# Reshaping a minibinder for a Spiroplasma protein

A phenylalanine stands out from a helix of the Phage-Associated Protein of Spiroplasma phoeniceum, its aromatic ring flanked by charged side chains. This protein is our target, and an 86-residue minibinder is modelled against the surface around that ring.

Target sequence: MKAYKLSEYIIQRIYEINNGVEHKCEITQLKLQKSLYFIYVYFLVNKQQKLFNDKFERWDLGPVIKNIYSKYKKYRDKPIEVPKNKVKLNKITNLEKIELDSLLFELNKFSTTKLIDFSHECDPWKETPKNKNISDEKIINYYSKNDLFKLLGIKNYTLLDLSTIRYD

Starting binder sequence: DEIIPFDFSEIDADDPEEAAEDVMEILVRFLARIKFNSSKEELREIKEQLEEVMKEFDEDLKNLFGYDFFKDQFEQLRELLDEKLA

Backbone model:
């Protein structure tokens, strides 16, 4: 798929997740970029699937896809307008869509600042020179040894531990 | 085949973030049962339970924080079951 299509999907799903909270219905570009990055990491490492060919550059506030930044820079620091039509993702299974949505649910709980700080603590960002592409090799090397879900302290809905399955 | 509780009457709608966490836990437990079962008989039983949970969700939690998100998630679980049962 294209990173822009996933961006539209994330914007719409975050709006849906937050619809019951009057003050958190929409997402900013900065949180969108960090969500894109950690979703990309999940699929690349945990699913062994390159989700898109768009590249993350190493910027001061964490990983950024430049053409996505250009698309949404008109919103500056304000929330991005939610797509009006239902966004559908191509070439993703029903299981993978459920896993993506569950990861979005967990990522939405973090502040933008927390997601930025987390990206700064990880080697792919630290070891990439400013404004250069963060390589898939660096991502795989780091997150194969440092599980994303453990590092974030979130539930891994794709690999439910037996304590939650065998409850009762 | 441990049945994870799906009684939505225990969910406190006055705490919408906690309520959403409880519904997500139910979804997660269904997903685990679907992923770890290959028996079509067991998958049919899971589908019957999912259909009942979806009915109760629509009846009892239509005003839930994130209702449209969770409704779509339950529908996707049903689609996953239908794929495995095909």
């Amino acid at each position: 798929m294209k990173a822009y299509k996933l961006s539209e999907y994330i914007i719409q799903r975050i709006y849906e997740i937050n619809n019951g909270v009057e003050h958190k219905c929409e997402i900013t570009q900065l949180k969108l970029q960090k969500s894109l990055y950690f979703i990309y990491v999940y699929f690349l490492v945990n699913k062994q699937q390159k989700l898109f060919n768009d590249k993350f550059e190493r910027w001061d506030l964490g990983p950024v896809i430049k053409n996505i930044y250009s698309k949404y820079k008109k919103y500056r620091d304000k929330p991005i307008e939610v797509p009006k039509n239902k966004v559908k993702l191509n070439k993703i299974t029903n299981l993978e869509k459920i896993e993506l949505d569950s990861l979005l649910f967990e990522l939405n709980k973090f502040s933008t600042t927390k997601l930025i700080d987390f990206s700064h603590e990880c080697d792919p960002w630290k070891e990439t020179p400013k404004n250069k592409n963060i390589s898939d090799e660096k991502i795989i090397n780091y997150y194969s040894k440092n599980d994303l879900f453990k590092l974030l302290g979130i539930k891994n809905y794709t690999l439910l531990d037996l304590s939650t399955i065998r409850y009762d | 085949d441990e049945i994870i509780p799906f009684d939505f009457s225990e969910i406190d709608a006055d705490d919408p973030e906690e309520a959403a966490e409880d519904v997500m836990e139910i979804l997660v437990r269904f997903l685990a049962r679907i992923k770890f079962n290959s028996s079509k008989e067991e998958l049919r039983e899971i589908k019957e339970q999912l259909e009942e949970v979806m009915k109760e969700f629509d009846e009892d939690l239509k005003n839930l924080f994130g209702y449209d998100f969770f409704k779509d998630q339950f529908e996707q679980l049903r689609e996953l079951l239908d794929e495995k049962l095909a």

The phenylalanine is target F105, and the binder approaches it with helices 1 and 3. Every structure and change in binding described here is computed, not measured. Each trial mutates the parent sequence, meaning the best design so far, and is judged against it.

## Trial 1: F69L

Is F69L, in binder helix 3, predicted to reduce affinity for the target?

Result: Yes, it reduces the predicted affinity. Binder F69 rests among target R13, E16, I17, D101 and F105, whereas the leucine variant cannot be placed reliably on the target. Leucine is also hydrophobic, but it probably lacks the broad, flat face needed to span this patch. F69 stays.

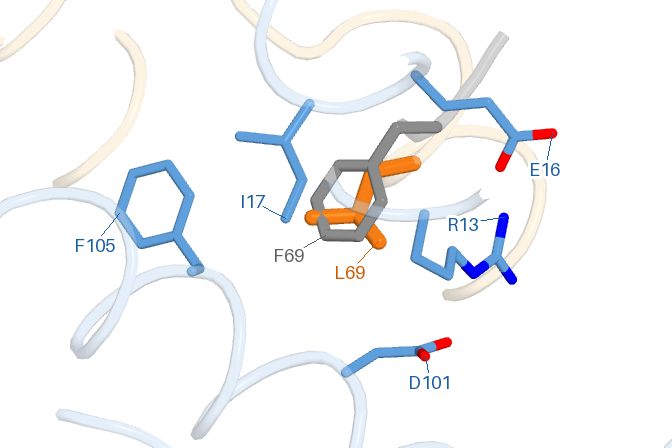
F69L, with the old side chain in gray, the new one in orange, and target R13, E16, I17, D101 and F105 in blue. In every panel, a dashed line is a polar contact in that particular model; some don't hold up in repeat predictions, and the text doesn't count them.

## Trial 2: A32I and D72N

In which direction do A32I in helix 1 and D72N in helix 3 push predicted binding?

Result: Downward, so neither is kept. Binder A32 lies against target L160 and I165, while binder D72 forms salt bridges with target R13, K86 and K97. The variant has no dependable modelled position. Losing the negative charge could be responsible, as could crowding by the larger isoleucine, and this trial cannot separate the two.

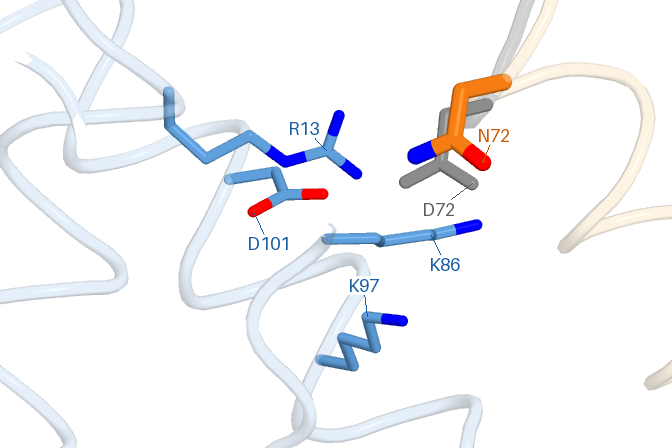
D72N with target R13, K86, K97 and D101.

## Trial 3: E21F

Might the E21F variant, altered in helix 1, be expected to bind more poorly?

Result: Yes, poorer binding is expected. Binder E21 sits near the like charge of target E106 but also pairs with target K109. Phenylalanine can neither repel the one nor form a salt bridge with the other, and the variant's placement is uncertain. The glutamate's attraction may therefore outweigh its repulsion. E21 remains.

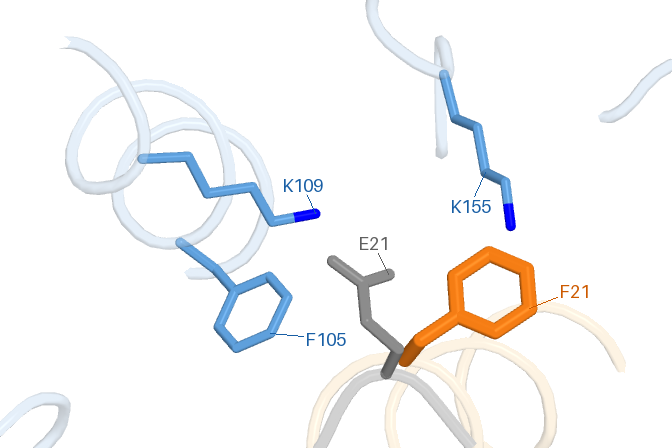
E21F, overlaid on the earlier design's pose, with target F105, K109 and K155.

## Trial 4: V28M

Is the V28M variant, also altered in helix 1, predicted to bind more tightly than the parent sequence?

Result: Yes, it binds more tightly in the model. Binder V28 touches target Y157 and L160. Methionine keeps the tyrosine and exchanges L160 for target I98. Its longer, flexible chain plausibly spans the gap between the target's helix and loop better than a short, branched valine. V28M is carried forward.

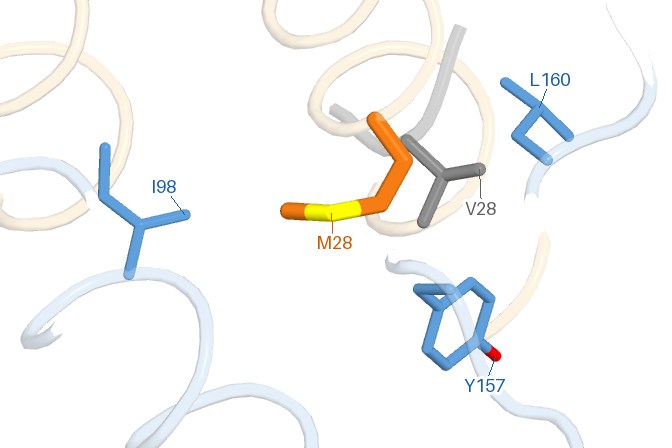
V28M with target I98, Y157 and L160.

## Trial 5: F69L

With M28 now in the binder, does F69L reduce the computed affinity?

Result: Yes, and by a large margin. Binder F69 still nestles between the target's R13, E16 and I17 on one helix and D101 and F105 on another. Once again the leucine variant yields no trustworthy arrangement. The gain in helix 1 apparently cannot make up for the missing ring, and the mutation is discarded.

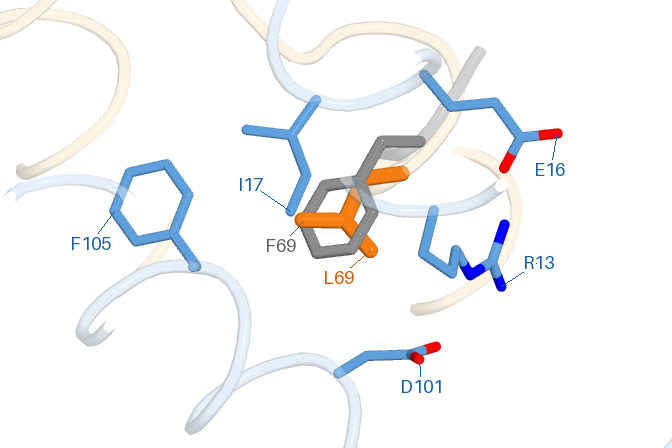
F69L with target R13, E16, I17, D101 and F105.

## Trial 6: F65Q

Which way does F65Q, in the loop before helix 3, move modelled binding?

Result: Upward. Binder F65 leans on target N19 and V21, while glutamine meets target N18 and retains V21. This edge of the site is rich in asparagine, so an amide may suit it better than an oily ring, although no new hydrogen bond appears. F65Q joins the parent sequence.

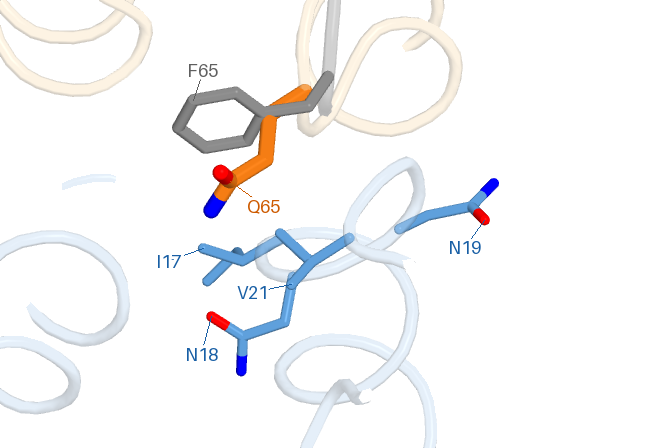
F65Q with target I17, N18, N19 and V21.

## Trial 7: E21M and M28A

Should we expect poorer binding from E21M and M28A together in helix 1?

Result: Yes, binding is expected to weaken. Binder E21 touches target F105 and pairs with K109, but methionine finds no lasting partner. At binder position 28, alanine gives up target S102 and Y157 and meets L159 instead.

Elsewhere, binder L31 gains contact with target L159 and binder Q73 hydrogen-bonds to target D101, while binder K35 loses its salt bridge to target E99. The lost charge, the shortened side chain or both could explain the decline. Neither mutation is kept.

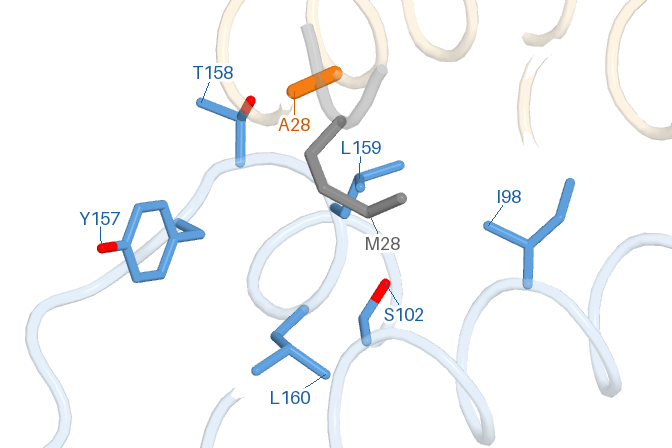
M28A with target I98, S102, Y157, T158, L159 and L160.

## Trial 8: K35L and Q73M

With K35L in helix 1 and Q73M in helix 3, is binding predicted to be tighter than for the parent sequence?

Result: Yes, predicted binding is far tighter. Binder position 35 trades a salt bridge with target E99 for nonpolar contact with target L95. Binder M73 lies against target D101, as the glutamine does, and binder M24 loses touch with target S102.

Both mutations make the binder's face more hydrophobic, and burying that surface may be worth more than a salt bridge that competes with water. Neither is tested alone, so the credit belongs to the pair. Both are carried forward.

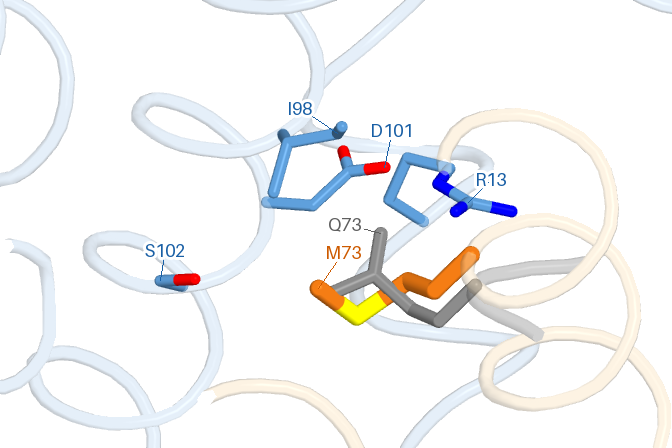
Q73M with target R13, I98, D101 and S102.

## Trial 9: E2D and D72E

Do E2D, near the binder's N terminus, and D72E in helix 3 lower the predicted affinity?

Result: No, they leave it about as it is. Binder E2 has no regular partner, and aspartate only grazes target R166. Binder E72 keeps the salt bridges to target K86 and K97 and still touches R13, though without that salt bridge. Binder M24 gains target Y157 as binder M28 loses target S102. Both mutations preserve charge, which may be why so little changes. Neither is adopted.

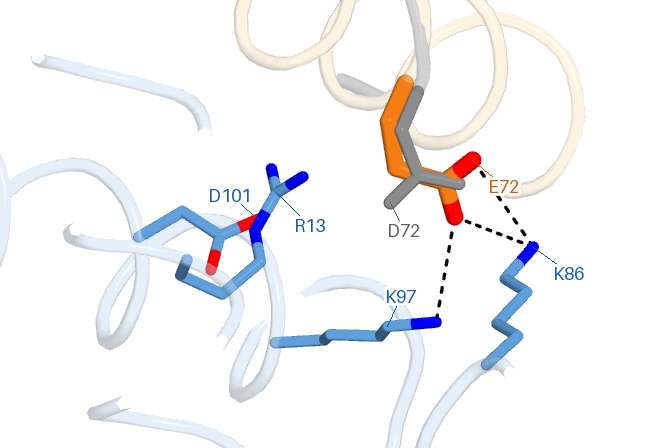
D72E with target R13, K86, K97 and D101.

## Trial 10: Q76T

In which direction does Q76T, in helix 3, push computed binding?

Result: Upward. In the parent sequence, Q76 rests on target K97 and I98. Threonine holds both, adds target N94 and hydrogen-bonds to K97. Its compact pairing of a methyl and a hydroxyl seems to suit this partly polar stretch of helix.

Other shifts may contribute: binder E21 pairs with target K155 and binder M24 gains target S102 and Y157, while binder E17 loses a salt bridge to target K24. Q76T enters the parent sequence.

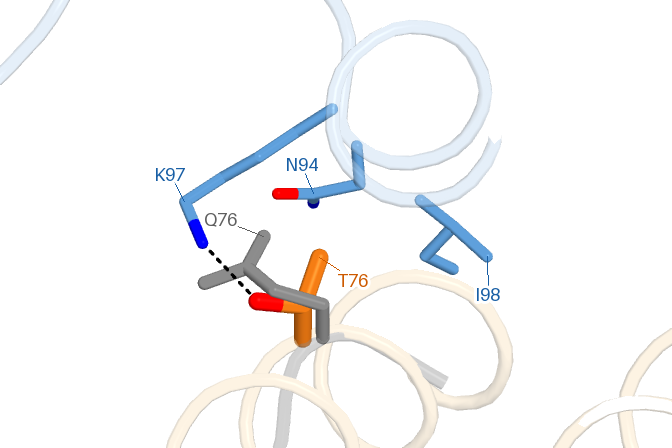
Q76T with target N94, K97 and I98.

## Trial 11: F36N and D72E

Might a variant with F36N in helix 1 and D72E in helix 3 be expected to bind more poorly?

Result: No; predicted binding is similar. Binder F36 only brushes target L162 and Y167, and asparagine settles against Y167. Binder E72 preserves the salt bridges to target R13, K86 and K97, but its nearby like charge is now target E16 instead of D101. Binder T76 loses its hydrogen bond to target K97. Small gains and losses may cancel, and the parent sequence stands.

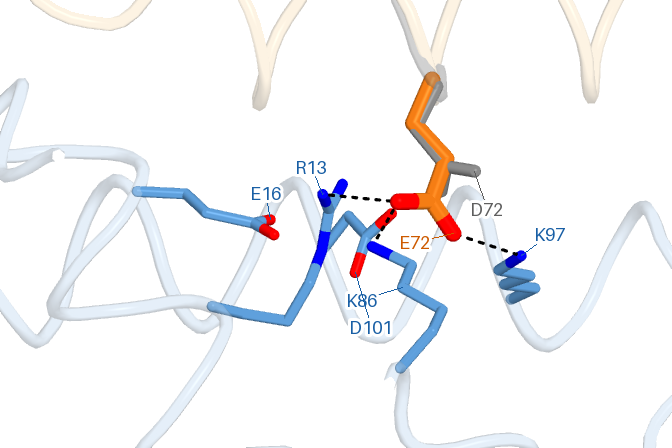
D72E with target R13, E16, K86, K97 and D101.

## Trial 12: D72E

Does D72E alone give tighter modelled binding than the parent sequence?

Result: No, it is essentially unchanged. Like aspartate, glutamate pairs with target R13, K86 and K97, and it also lies along K97 and approaches the negative target E16. Binder Q65 gains target V21, while binder T76 again loses its hydrogen bond. The target's long, flexible basic side chains can probably adjust to either acid. D72 stays.

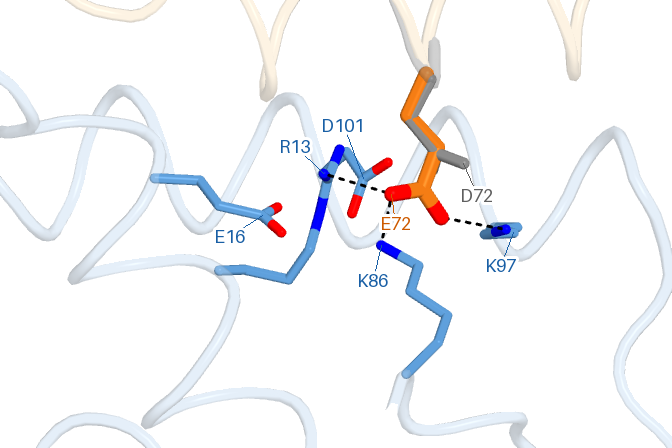
D72E beside target R13, E16, K86, K97 and D101.

## Trial 13: A20K

Is A20K, in helix 1, expected to reduce affinity for the target?

Result: No, the expected affinity holds steady. Alanine and lysine both touch target F105, the lysine presumably through its hydrocarbon stem, leaving its charge free to face water. Contacts of binder M24 with target S102 and binder L31 with target L95 drop away at no evident cost. The mutation is not kept.

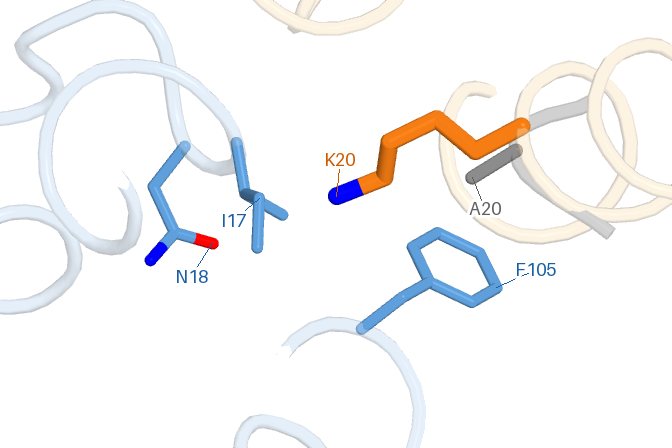
A20K with target I17, N18 and F105.

## Trial 14: K84L

Where does K84L, near the end of helix 3, push predicted binding?

Result: Nowhere; it stays about level. Neither side chain makes a sustained contact with the target, though binder L80 slips away from target N94 in the variant. Added hydrophobic surface probably offers little when it has nothing to bury itself against. K84 remains.

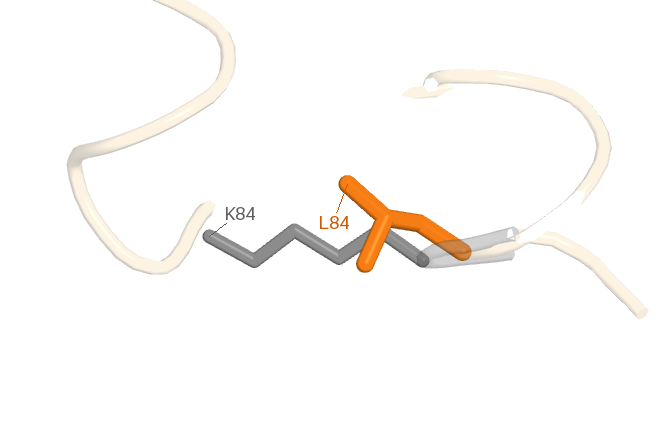
K84L, with no target residue close enough to be drawn.

## Trial 15: E83D

Would the E83D variant, altered in helix 3, be expected to bind less well?

Result: No; similar binding is expected. Binder E83 hydrogen-bonds to target N94, and aspartate does the same despite being one carbon shorter. Either carboxylate appears able to reach the amide at this end of the interface. The parent sequence is unchanged.

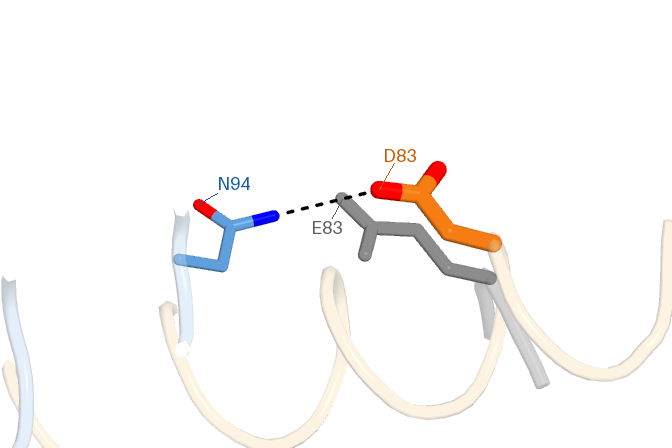
E83D with target N94.

## Trial 16: F36N

Is F36N alone predicted to make the binder hold more tightly than the parent sequence?

Result: No, predicted binding is much the same. The faint contacts of binder F36 with target L162 and Y167 disappear, and this time asparagine has no consistent partner. Binder E21 also loses its salt bridge to target K155. Neither the ring nor that bridge seems to contribute much, and the mutation is set aside.

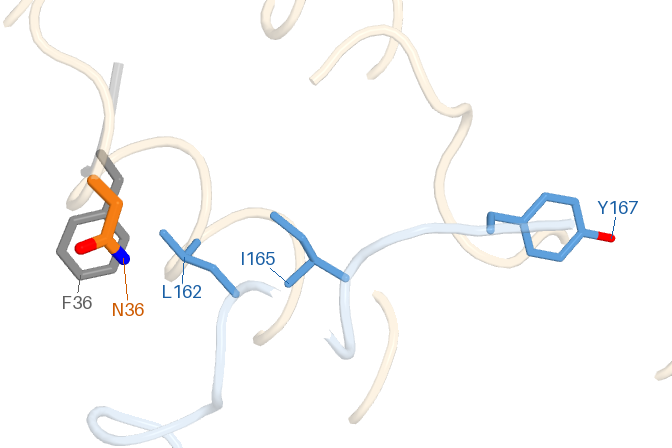
F36N with target L162, I165 and Y167.

## Trial 17: G66F and F69Q

Do G66F, in the loop before helix 3, and F69Q reduce the computed affinity?

Result: Yes, they reduce it sharply. Binder G66 skims target E16, I17, N19 and G20. Binder F69 fills its patch beside target I17 and F105 and makes a backbone hydrogen bond to target R13. The variant cannot be positioned with any certainty.

Loss of the ring at 69 is a likely cause, given the F69L trials. However, a bulky replacement for glycine could also crowd the target or strain the loop, so the blame cannot be divided. Both mutations are dropped.

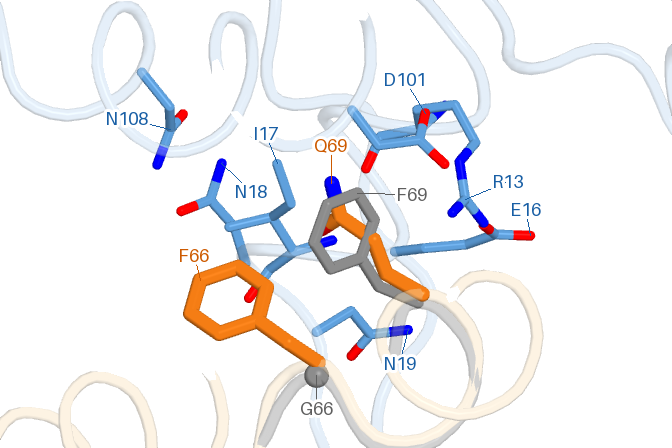
G66F and F69Q, overlaid on the earlier design's pose, with target R13, E16, I17, N18, N19, D101 and N108.

## Trial 18: F36L

In which direction does F36L, in helix 1, move modelled binding?

Result: Neither way to any real extent. Leucine sits against target Y167, replacing the ring's glancing contacts with target L162 and Y167. Since aromatic, aliphatic and polar side chains fare alike here, binder position 36 is probably peripheral. F36 stays.

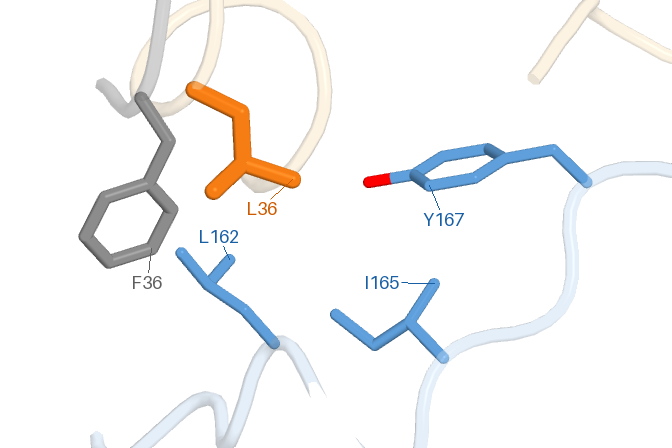
F36L with target L162, I165 and Y167.

## What this target wants from a binder

The best design overall comes from trial 10 and carries V28M, K35L, F65Q, Q73M and Q76T. It is predicted to bind far better than the starting binder, and its interface is modelled with confidence.

Final binder sequence: DEIIPFDFSEIDADDPEEAAEDVMEILMRFLARILFNSSKEELREIKEQLEEVMKEFDEDLKNLQGYDFFKDMFETLRELLDEKLA

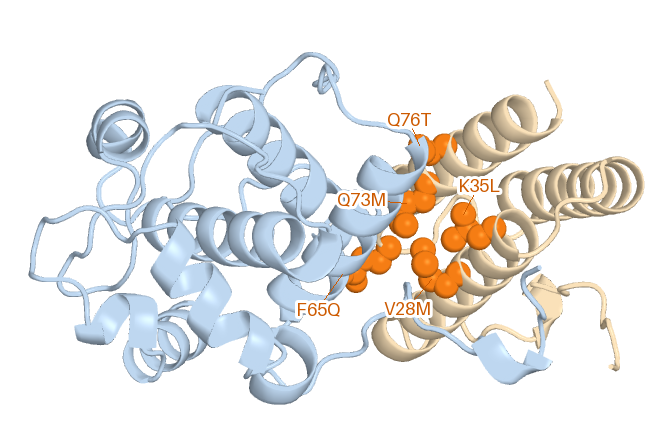
The whole final complex, with the target in pale blue, the binder in pale orange and the side chains that differ from the start as orange spheres.

The predictions favor phenylalanine at binder position 69, seated among target R13, E16, I17, D101 and F105. They also favor a hydrophobic face along the target helix that runs through L95, I98 and F105. On that face, binder M28 reaches target I98, S102 and Y157, and binder L35 and M73, supported as a pair, meet target L95 and D101. Binder M24, L31, F70, L77 and L80 complete the modelled surface, though no trial mutates them.

Around this core, the predictions favor polar side chains matched to their neighbors: glutamine at binder position 65 beside target N18, and threonine at 76 hydrogen-bonded to target K97. Glutamate at binder position 21 is worth keeping opposite target K109, and either acid serves at 72, facing target R13, K86 and K97. Binder positions 20, 36, 83 and 84 tolerate the mutations tried but gain nothing from them.

Above all, the predictions argue against giving up the ring at binder position 69. They also disfavor a hydrophobic replacement for binder E21. Shrinking position 28, enlarging 32 or 66, and neutralizing 72 all deserve caution, although each is seen only alongside another mutation.